The target is a type II toxin-antitoxin system VapC family toxin from Methanothrix.

Target sequence: MESLIFVDSNIWCYYFDRSAKEHNAVSKSLEQVLEDGVAINTVVAMEVAHYLIKSLGPEGKRKMDVFLSYPMEELGTRRLMTHDRAFKRLDFIDVVDPVS

Starting binder sequence: KIYILNIFLLIGAMLPLLRKGLISTDEVIDLAKEIKDKDEDFYKIAKEIGINYYNDFIAKISDEDLDDDEIDEIFFESMKDLYKAIKEELKKQ

Predicted complex (target, then binder):
């Protein structure tokens, strides 16, 4: 995987929530990188699971189960997909904002 | 598709605390700068800590008897405890 990208929890939340105004832009960008492979950490997984089980009711629990079924492996990357502008202040990270 | 644990483990842990106002954006940035220079031994320990809290959290919220307030309490306590555990590990450097 030449372009592995770490995907922030808010991006996953926008992806799973069709009512979010960011959903369409996020879905277009995320689906392009999912073919190449994406990275998360355990904290992102916890935050997304928390969001899904609370915010979307029974449908959220089903999406949580799907999300947690993805395999975990250990690799590193400098690329971060996020809409949070604070991360642009880190000069060792390459920020990709799918909403902008 | 391949999902991995990233070297930015602690950046993710800071987001829930930042959203609740428990830490500032500047604290997140400073901590991220401190963590980026740590060696592989730190990242291995931090990954194990994160996996332990993740597994514990998923087990707890998979109980169908929990209400929203109980799920929130478990989540935010887990995030605070994870943050403290990582901060303690940083002090050993």
């Amino acid at each position: 995987m030449e372009s592995l990208i770490f995907v922030d929890s808010n991006i996953w939340c926008y992806y799973f929530d069709r009512s979010a105004k960011e959903h369409n832009a996020v879905s277009k960008s995320l689906e392009q990188v999912l073919e190449d492979g994406v990275a998360i950490n355990t904290v992102v997984a916890m935050e997304v699971a928390h969001y899904l089980i609370k915010s979307l009711g029974p449908e959220g629990k089903r999406k949580m189960d799907v999300f947690l079924s993805y395999p975990m492996e250990e690799l590193g990357t400098r690329r971060l997909m996020t809409h949070d502008r604070a991360f642009k202040r880190l000069d060792f990270i390459d920020v990709v904002d799918p909403v902008s | 598709k391949i999902y991995i644990l990233n070297i930015f483990l602690l950046i993710g842990a800071m987001l829930p605390l930042l959203r609740k106002g428990l830490i500032s954006t500047d604290e997140v940035i400073d901590l991220a700068k401190e963590i980026k220079d740590k060696d592989e031994d730190f990242y291995k320990i931090a990954k194990e800590i994160g996996i332990n809290y993740y597994n514990d959290f998923i087990a707890k919220i998979s109980d169908e008897d929990l209400d929203d307030d109980e799920i929130d309490e478990i989540f935010f306590e887990s995030m605070k405890d994870l943050y403290k555990a990582i901060k303690e590990e940083l002090k050993k450097q």

None of these binders has been made or tested, so every structure and outcome is a computed prediction.

## Step 1: Position 5

Which binds more strongly, the starting binder (the first baseline) or a variant mutating its leucine 5 to tyrosine?

Result: Neither; they are predicted to be about equivalent, so the baseline stays. Leu5 rests against the target's Asn41 and Thr42 and makes a backbone hydrogen bond with Glu73. Tyrosine only grazes Ile40, Leu75 and Gly76, but new contacts from the binder's Ile7 and Phe8 may compensate.

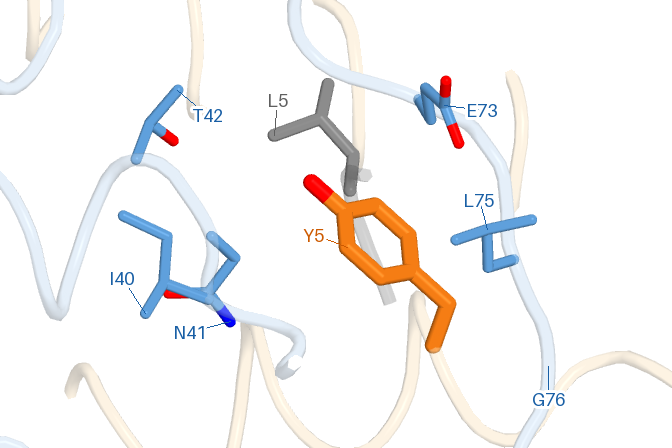
Leucine 5 to tyrosine near target Asn41, Thr42 and Leu75, with the old binder overlaid on the new pose, the old side chain gray, the new orange and target residues blue. The close-ups each come from a single predicted structure, whose polar contacts are dashed; the description keeps to bonds found in a majority of the models.

## Step 2: Positions 57 and 64

Should mutating phenylalanine 57 to alanine and glutamate 64 to aspartate weaken binding?

Result: Yes, predicted binding is worse, and both are dropped. Phe57, in the binder's third helix, lies against the target's Met46 and His50, while Glu64 sits in a loop without steady contact. The variant has no reliable pose. Losing the ring is a plausible cause, though it is not tested alone here.

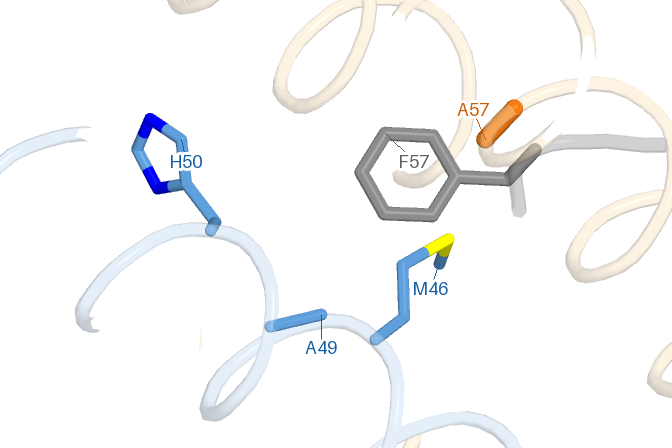
Phenylalanine 57 to alanine beside target Met46, Ala49 and His50.

## Step 3: Position 60

What does mutating lysine 60 to glutamine do to target engagement?

Result: Probably little, by prediction, and the baseline stands. Neither side chain at this third-helix position holds on to the target, which may explain why the charge is dispensable.

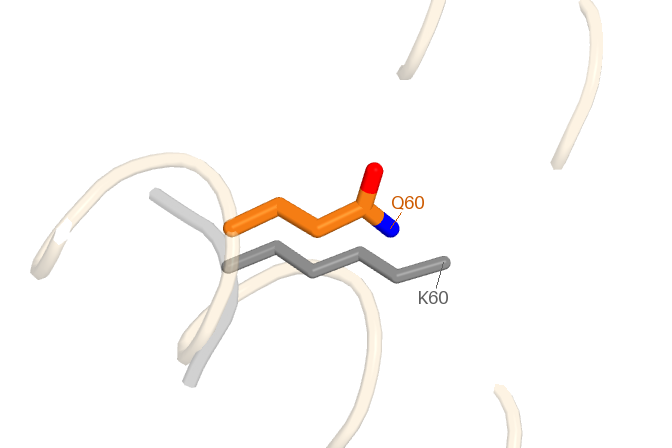
Lysine 60 to glutamine, with no target residue near enough to draw.

## Step 4: Position 1

What would you expect from mutating lysine 1 to tyrosine?

Result: Expect roughly unchanged binding, so lysine stays. At the binder's tip, Lys1 touches the target's Leu34. Tyrosine finds no lasting partner and the pose shifts, suggesting that the contact contributes little.

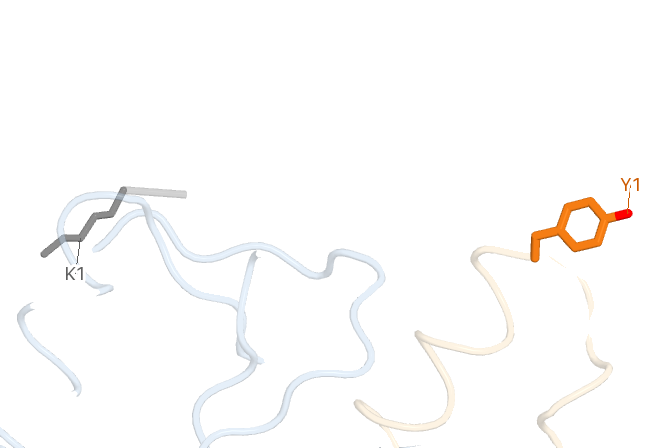
Lysine 1 to tyrosine, with the old binder overlaid and no target residue within drawing range.

## Step 5: Position 51

Does mutating isoleucine 51 to aspartate improve binding?

Result: Yes, predicted binding goes up, and this becomes the baseline. Ile51, in the third helix, only brushes the target's Thr42. Aspartate sits near the target's Glu74, a normally unfavorable pairing of like charges, so local contacts do not explain the gain. Elsewhere, the binder's Ile7 and Phe8 pick up the target's Phe92 and Leu80, respectively, which may help.

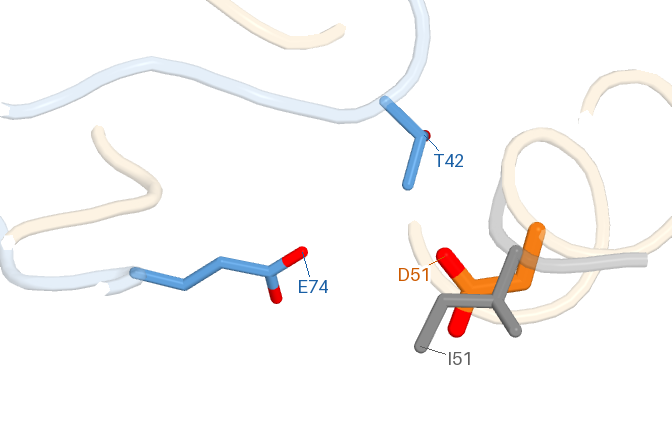
Isoleucine 51 to aspartate near target Thr42 and Glu74.

## Step 6: Positions 47 and 72

How does mutating lysine 47 to phenylalanine and aspartate 72 to glutamine rank against the baseline?

Result: The baseline is predicted to bind far more strongly and is retained. Lys47 forms a salt bridge with the target's Glu74. Asp72, in the fourth helix, forms another with the target's Lys54 and hydrogen-bonds to its His50. Neutral replacements cannot make these salt bridges, and no dependable pose emerges. Either mutation could be responsible.

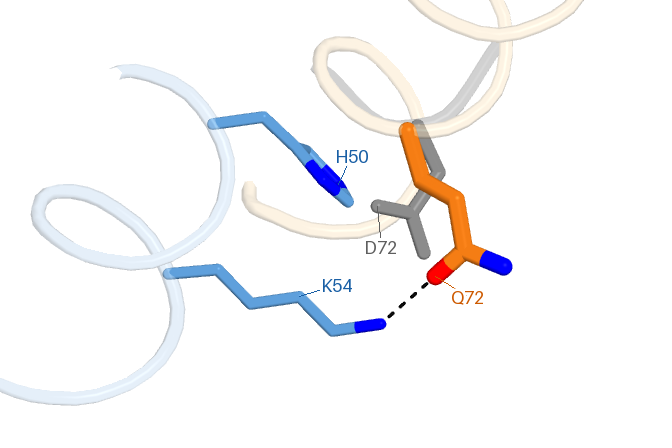
Aspartate 72 to glutamine beside target His50 and Lys54.

## Step 7: Position 16

Should mutating proline 16 to aspartate make binding worse?

Result: No, it is predicted to be about the same, and proline stays. Both residues lie against the target's Glu47 from the first helix. Aspartate brings like charges together, apparently at little net cost.

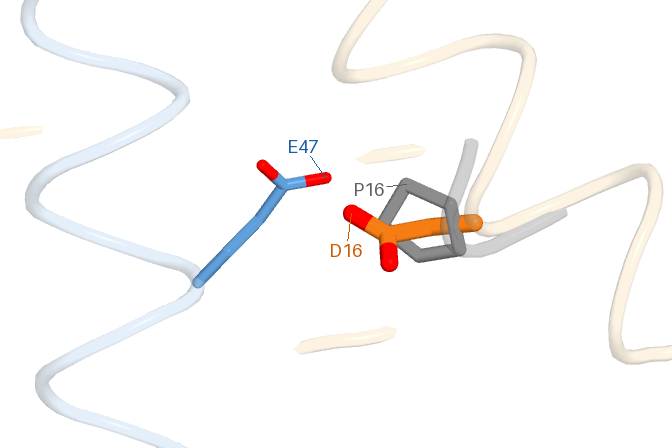
Proline 16 to aspartate beside target Glu47.

## Step 8: Positions 3 and 33

What follows from mutating tyrosine 3 to histidine and lysine 33 to aspartate?

Result: Engagement is predicted to stay much the same, and neither is kept. In this baseline, loop residue Tyr3 has no steady target contact, nor does histidine. In the second helix, Lys33 leans on the target's Leu90, whereas aspartate just skims Phe92. Both positions seem peripheral.

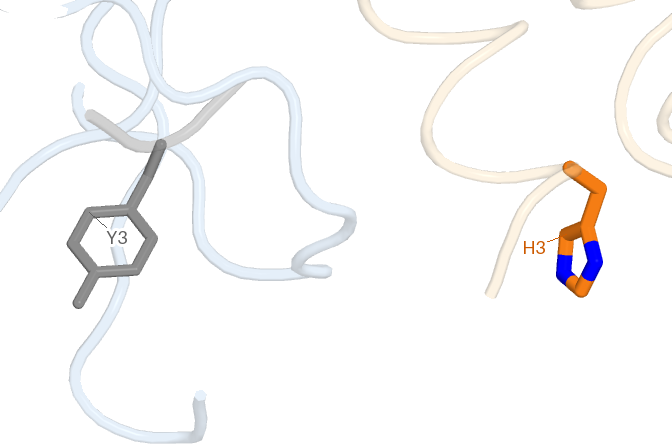
Tyrosine 3 to histidine, with the old binder overlaid and no target residue close enough to show.

## Step 9: Positions 58 and 72

What would you expect from mutating isoleucine 58 to leucine and aspartate 72 to glutamate?

Result: Expect much weaker binding; both are discarded. Ile58 only grazes the target's Ala49, while Asp72 engages His50 and Lys54. The variant cannot be placed with confidence. Glutamate keeps the charge but reaches farther, so exact geometry may matter, although the leucine could also be at fault.

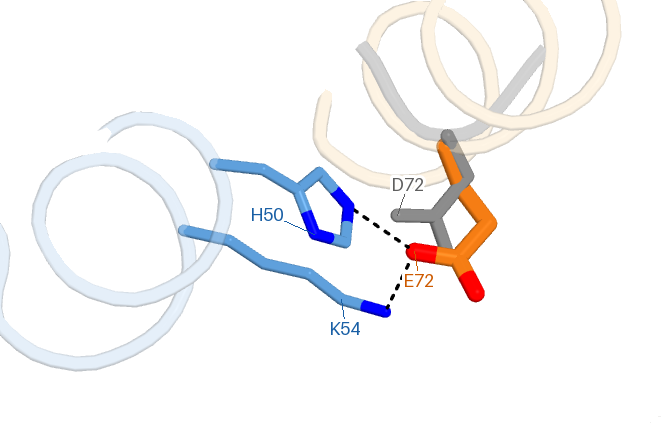
Aspartate 72 to glutamate beside target His50 and Lys54.

## Step 10: Position 79

Does mutating methionine 79 to serine improve binding?

Result: No, predicted binding is far worse, and methionine stays. From the fourth helix, Met79 nestles against the target's Val43 and Met46. The serine variant has no convincing pose, probably because a short polar side chain cannot cover this hydrophobic patch.

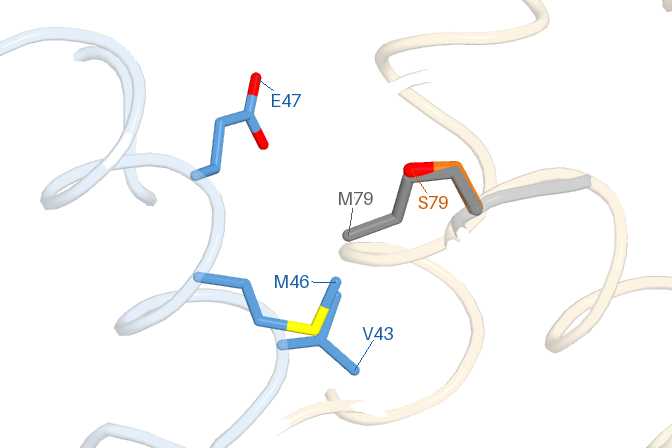
Methionine 79 to serine near target Val43, Met46 and Glu47.

## Step 11: Position 57

Which binds more strongly, the baseline or a variant mutating phenylalanine 57 to isoleucine?

Result: The baseline is predicted to be stronger and remains. Isoleucine keeps the target's Met46 but loses His50, and a new salt bridge from the binder's Arg19 to the target's Asp8 does not make up the difference. As the alanine variant also suggests, this site seems to favor a broad ring.

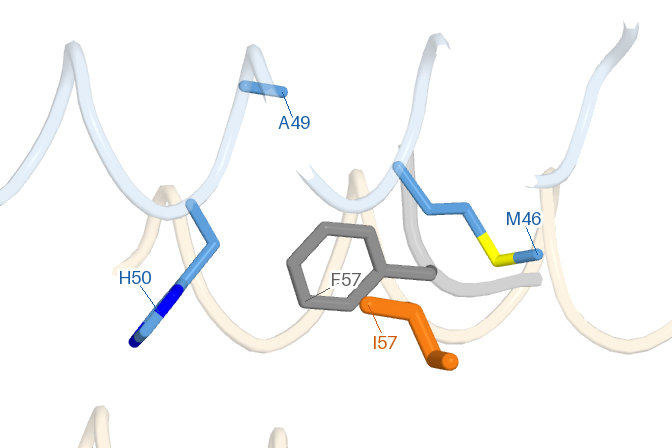
Phenylalanine 57 to isoleucine beside target Met46, Ala49 and His50.

## Step 12: Positions 4 and 5

Should mutating isoleucine 4 to tyrosine and leucine 5 to glutamate weaken binding?

Result: No, predicted binding improves, and both enter the baseline. Beforehand, Ile4 has no steady contact and Leu5 touches the target's Glu74. Now Tyr4 lies against the target's Thr77, Arg78 and Phe92, hydrogen-bonding to the Phe92 backbone. Glu5 meets Leu75 and Gly76, hydrogen-bonding to the Gly76 backbone. The pair plausibly anchors the first helix to these target loops, but their shares cannot be separated.

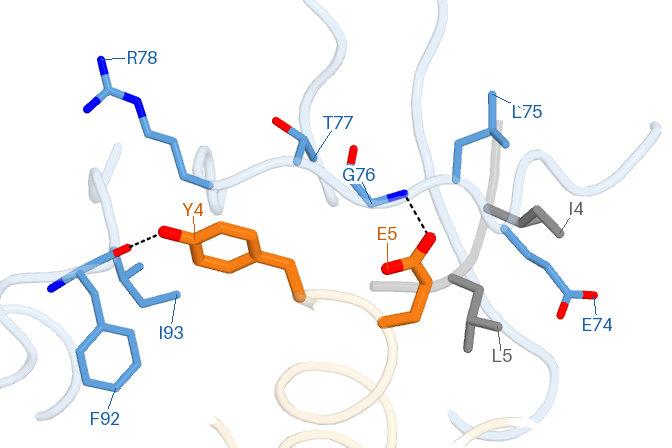
Isoleucine 4 to tyrosine and leucine 5 to glutamate near target Gly76, Thr77, Arg78 and Phe92, with the old binder overlaid.

## Step 13: Position 54

What does mutating tyrosine 54 to phenylalanine do to engagement?

Result: Predicted engagement is far weaker, so tyrosine stays. Both rings, on the third helix, contact the target's Thr42, Ala45, Met46 and Leu68. The binder's Ile2 and Lys33 lose the target's Phe92, but the contacts do not explain why removing a hydroxyl costs so much.

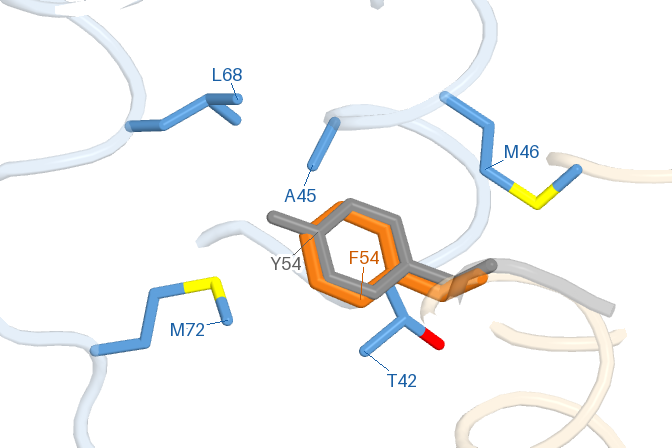
Tyrosine 54 to phenylalanine among target Thr42, Ala45, Met46, Leu68 and Met72.

## Step 14: Positions 8 and 38

What would you expect from mutating phenylalanine 8 to tyrosine and lysine 38 to leucine?

Result: Expect stronger binding; both are carried forward. Tyr8 preserves the ring's contacts with the target's Phe6 and Leu80 and the backbone hydrogen bond to Asn41, while adding a hydrogen bond to the Thr77 backbone. Loop position 38 has no steady contact either way. The new hydroxyl is an appealing explanation, but its effect is not isolated.

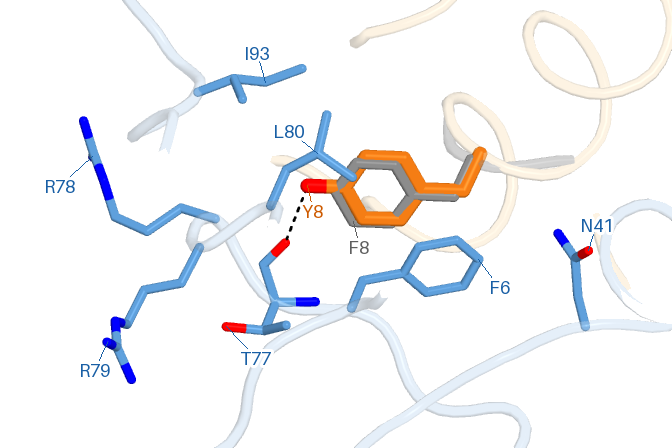
Phenylalanine 8 to tyrosine near target Phe6, Asn41, Thr77 and Leu80.

## Step 15: Positions 16 and 36

Does mutating proline 16 to histidine and lysine 36 to valine improve binding?

Result: No, predicted binding is much worse, and both are dropped. Histidine adds a hydrogen bond to the target's Glu47, and valine still touches Phe92 as lysine does. The binder's Thr25, Tyr54 and Ile71 each lose a contact, perhaps reflecting poorer overall seating, though neither mutation can be singled out.

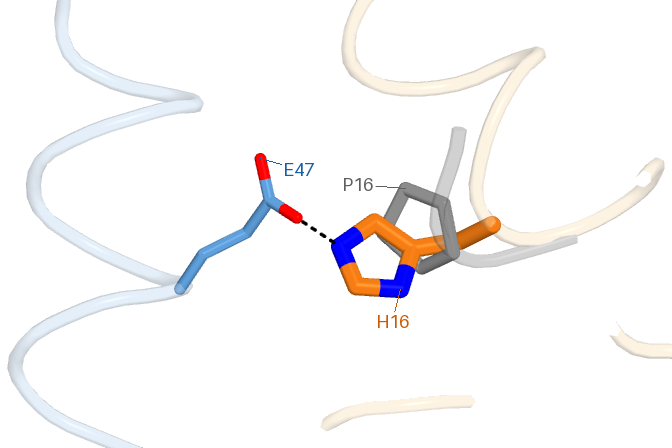
Proline 16 to histidine beside target Glu47.

## Step 16: Position 15

How does mutating leucine 15 to lysine rank against the baseline?

Result: The variant is predicted to be stronger and becomes the baseline. In the first helix, Leu15 touches the target's Phe87. Lysine keeps that contact, reaches Glu47 and forms a salt bridge with Asp8. A long hydrocarbon stem with a positive tip seems to suit this aromatic and acidic site.

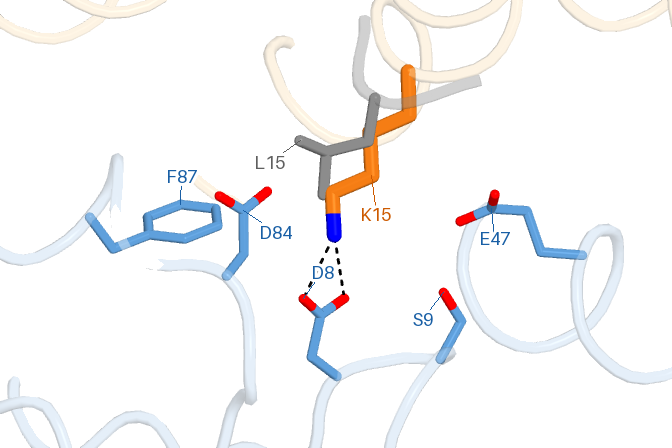
Leucine 15 to lysine near target Asp8, Glu47 and Phe87.

## Step 17: Position 9

Should mutating leucine 9 to isoleucine weaken binding?

Result: Yes, it is predicted to bind worse, so leucine stays. Leu9 sits against the target's Val43, whereas isoleucine only brushes Asn41 and Val43. The binder's Leu82 also loses Val43. Branching closer to the backbone probably spoils the fit.

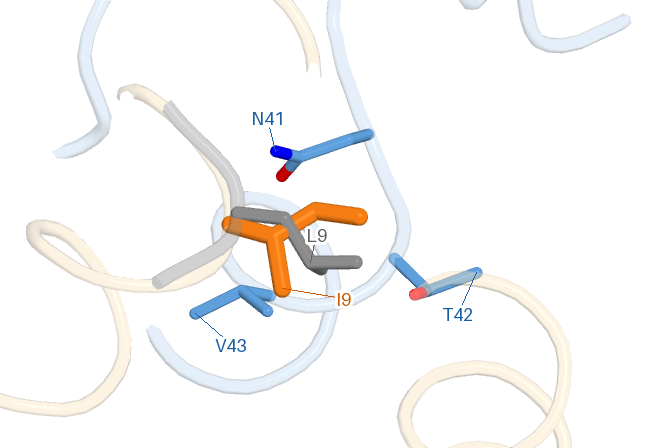
Leucine 9 to isoleucine near target Asn41, Thr42 and Val43.

## Step 18: Position 4

What follows from mutating tyrosine 4 to aspartate?

Result: Far weaker engagement is predicted, and tyrosine stays. Aspartate retains the target's Thr77 and Arg78 and hydrogen-bonds to the Arg78 backbone, but gives up Gly76, Phe92 and Ile93, including the Phe92 hydrogen bond. A short, charged side chain apparently cannot replace the ring's reach.

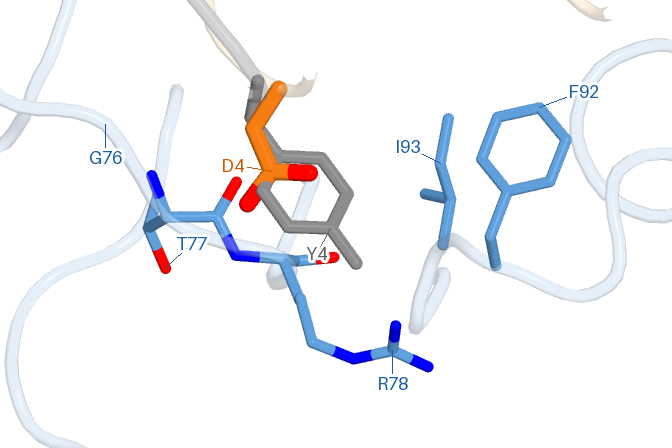
Tyrosine 4 to aspartate near target Thr77, Arg78, Phe92 and Ile93.

## Step 19: Positions 46 and 50

What would you expect from mutating alanine 46 to valine and glycine 50 to alanine?

Result: Expect about the same binding, so the baseline holds. Position 46 has no steady contact either way. Gly50 grazes the target's Thr42, and alanine also grazes Val43. Small gains and losses elsewhere may cancel.

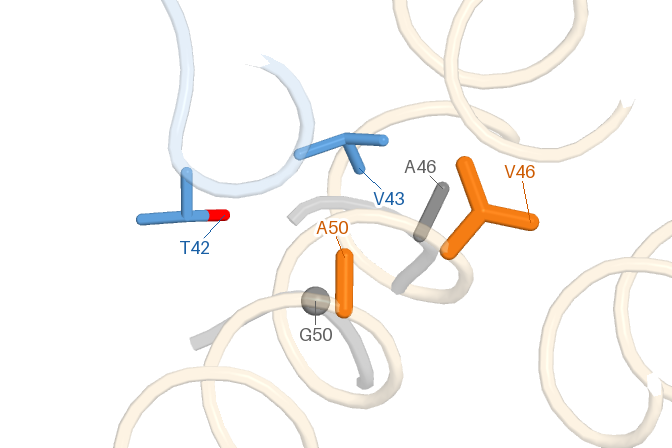
Glycine 50 to alanine and alanine 46 to valine, with target Thr42 and Val43.

## What this target wants

The best design comes from step 16 and is predicted to bind far better than the start, with a confidently modelled interface. It carries Tyr4, Glu5, Tyr8, Lys15, Leu38 and Asp51.

Final binder sequence: KIYYENIYLLIGAMKPLLRKGLISTDEVIDLAKEIKDLDEDFYKIAKEIGDNYYNDFIAKISDEDLDDDEIDEIFFESMKDLYKAIKEELKKQ

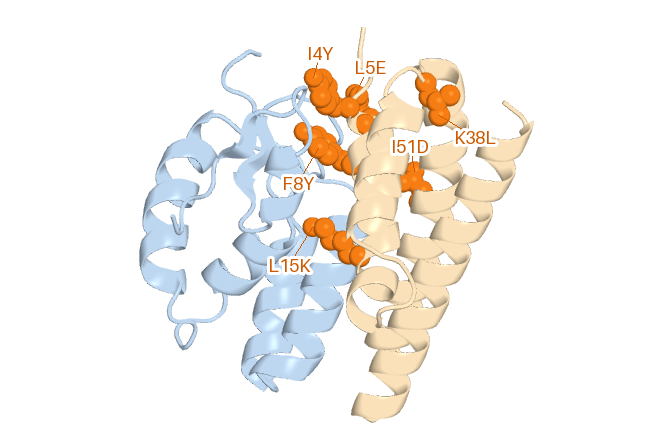
The final complex, with the target pale blue, the binder pale orange and side chains that differ from the start as orange spheres.

The predictions favor close hydrophobic cover of the target's helical face around Val43, Met46 and His50, supplied by the binder's Leu9, Tyr54, Phe57 and Met79. Against the target's loops, they favor tyrosines at binder positions 4 and 8, alongside Glu5, all hydrogen-bonding to the target backbone.

Among charged residues, they favor Lys15 facing the target's Asp8, and retaining Lys47 opposite Glu74 and Asp72 opposite His50 and Lys54, although these last two are tested only in paired mutations. Asp51 is also favored, for unclear reasons.

They argue against shrinking binder positions 4, 57 or 79, and against even the conservative swaps of isoleucine at 9 and phenylalanine at 54. The mutations tried at peripheral positions such as 1, 3, 33 and 60 make little predicted difference.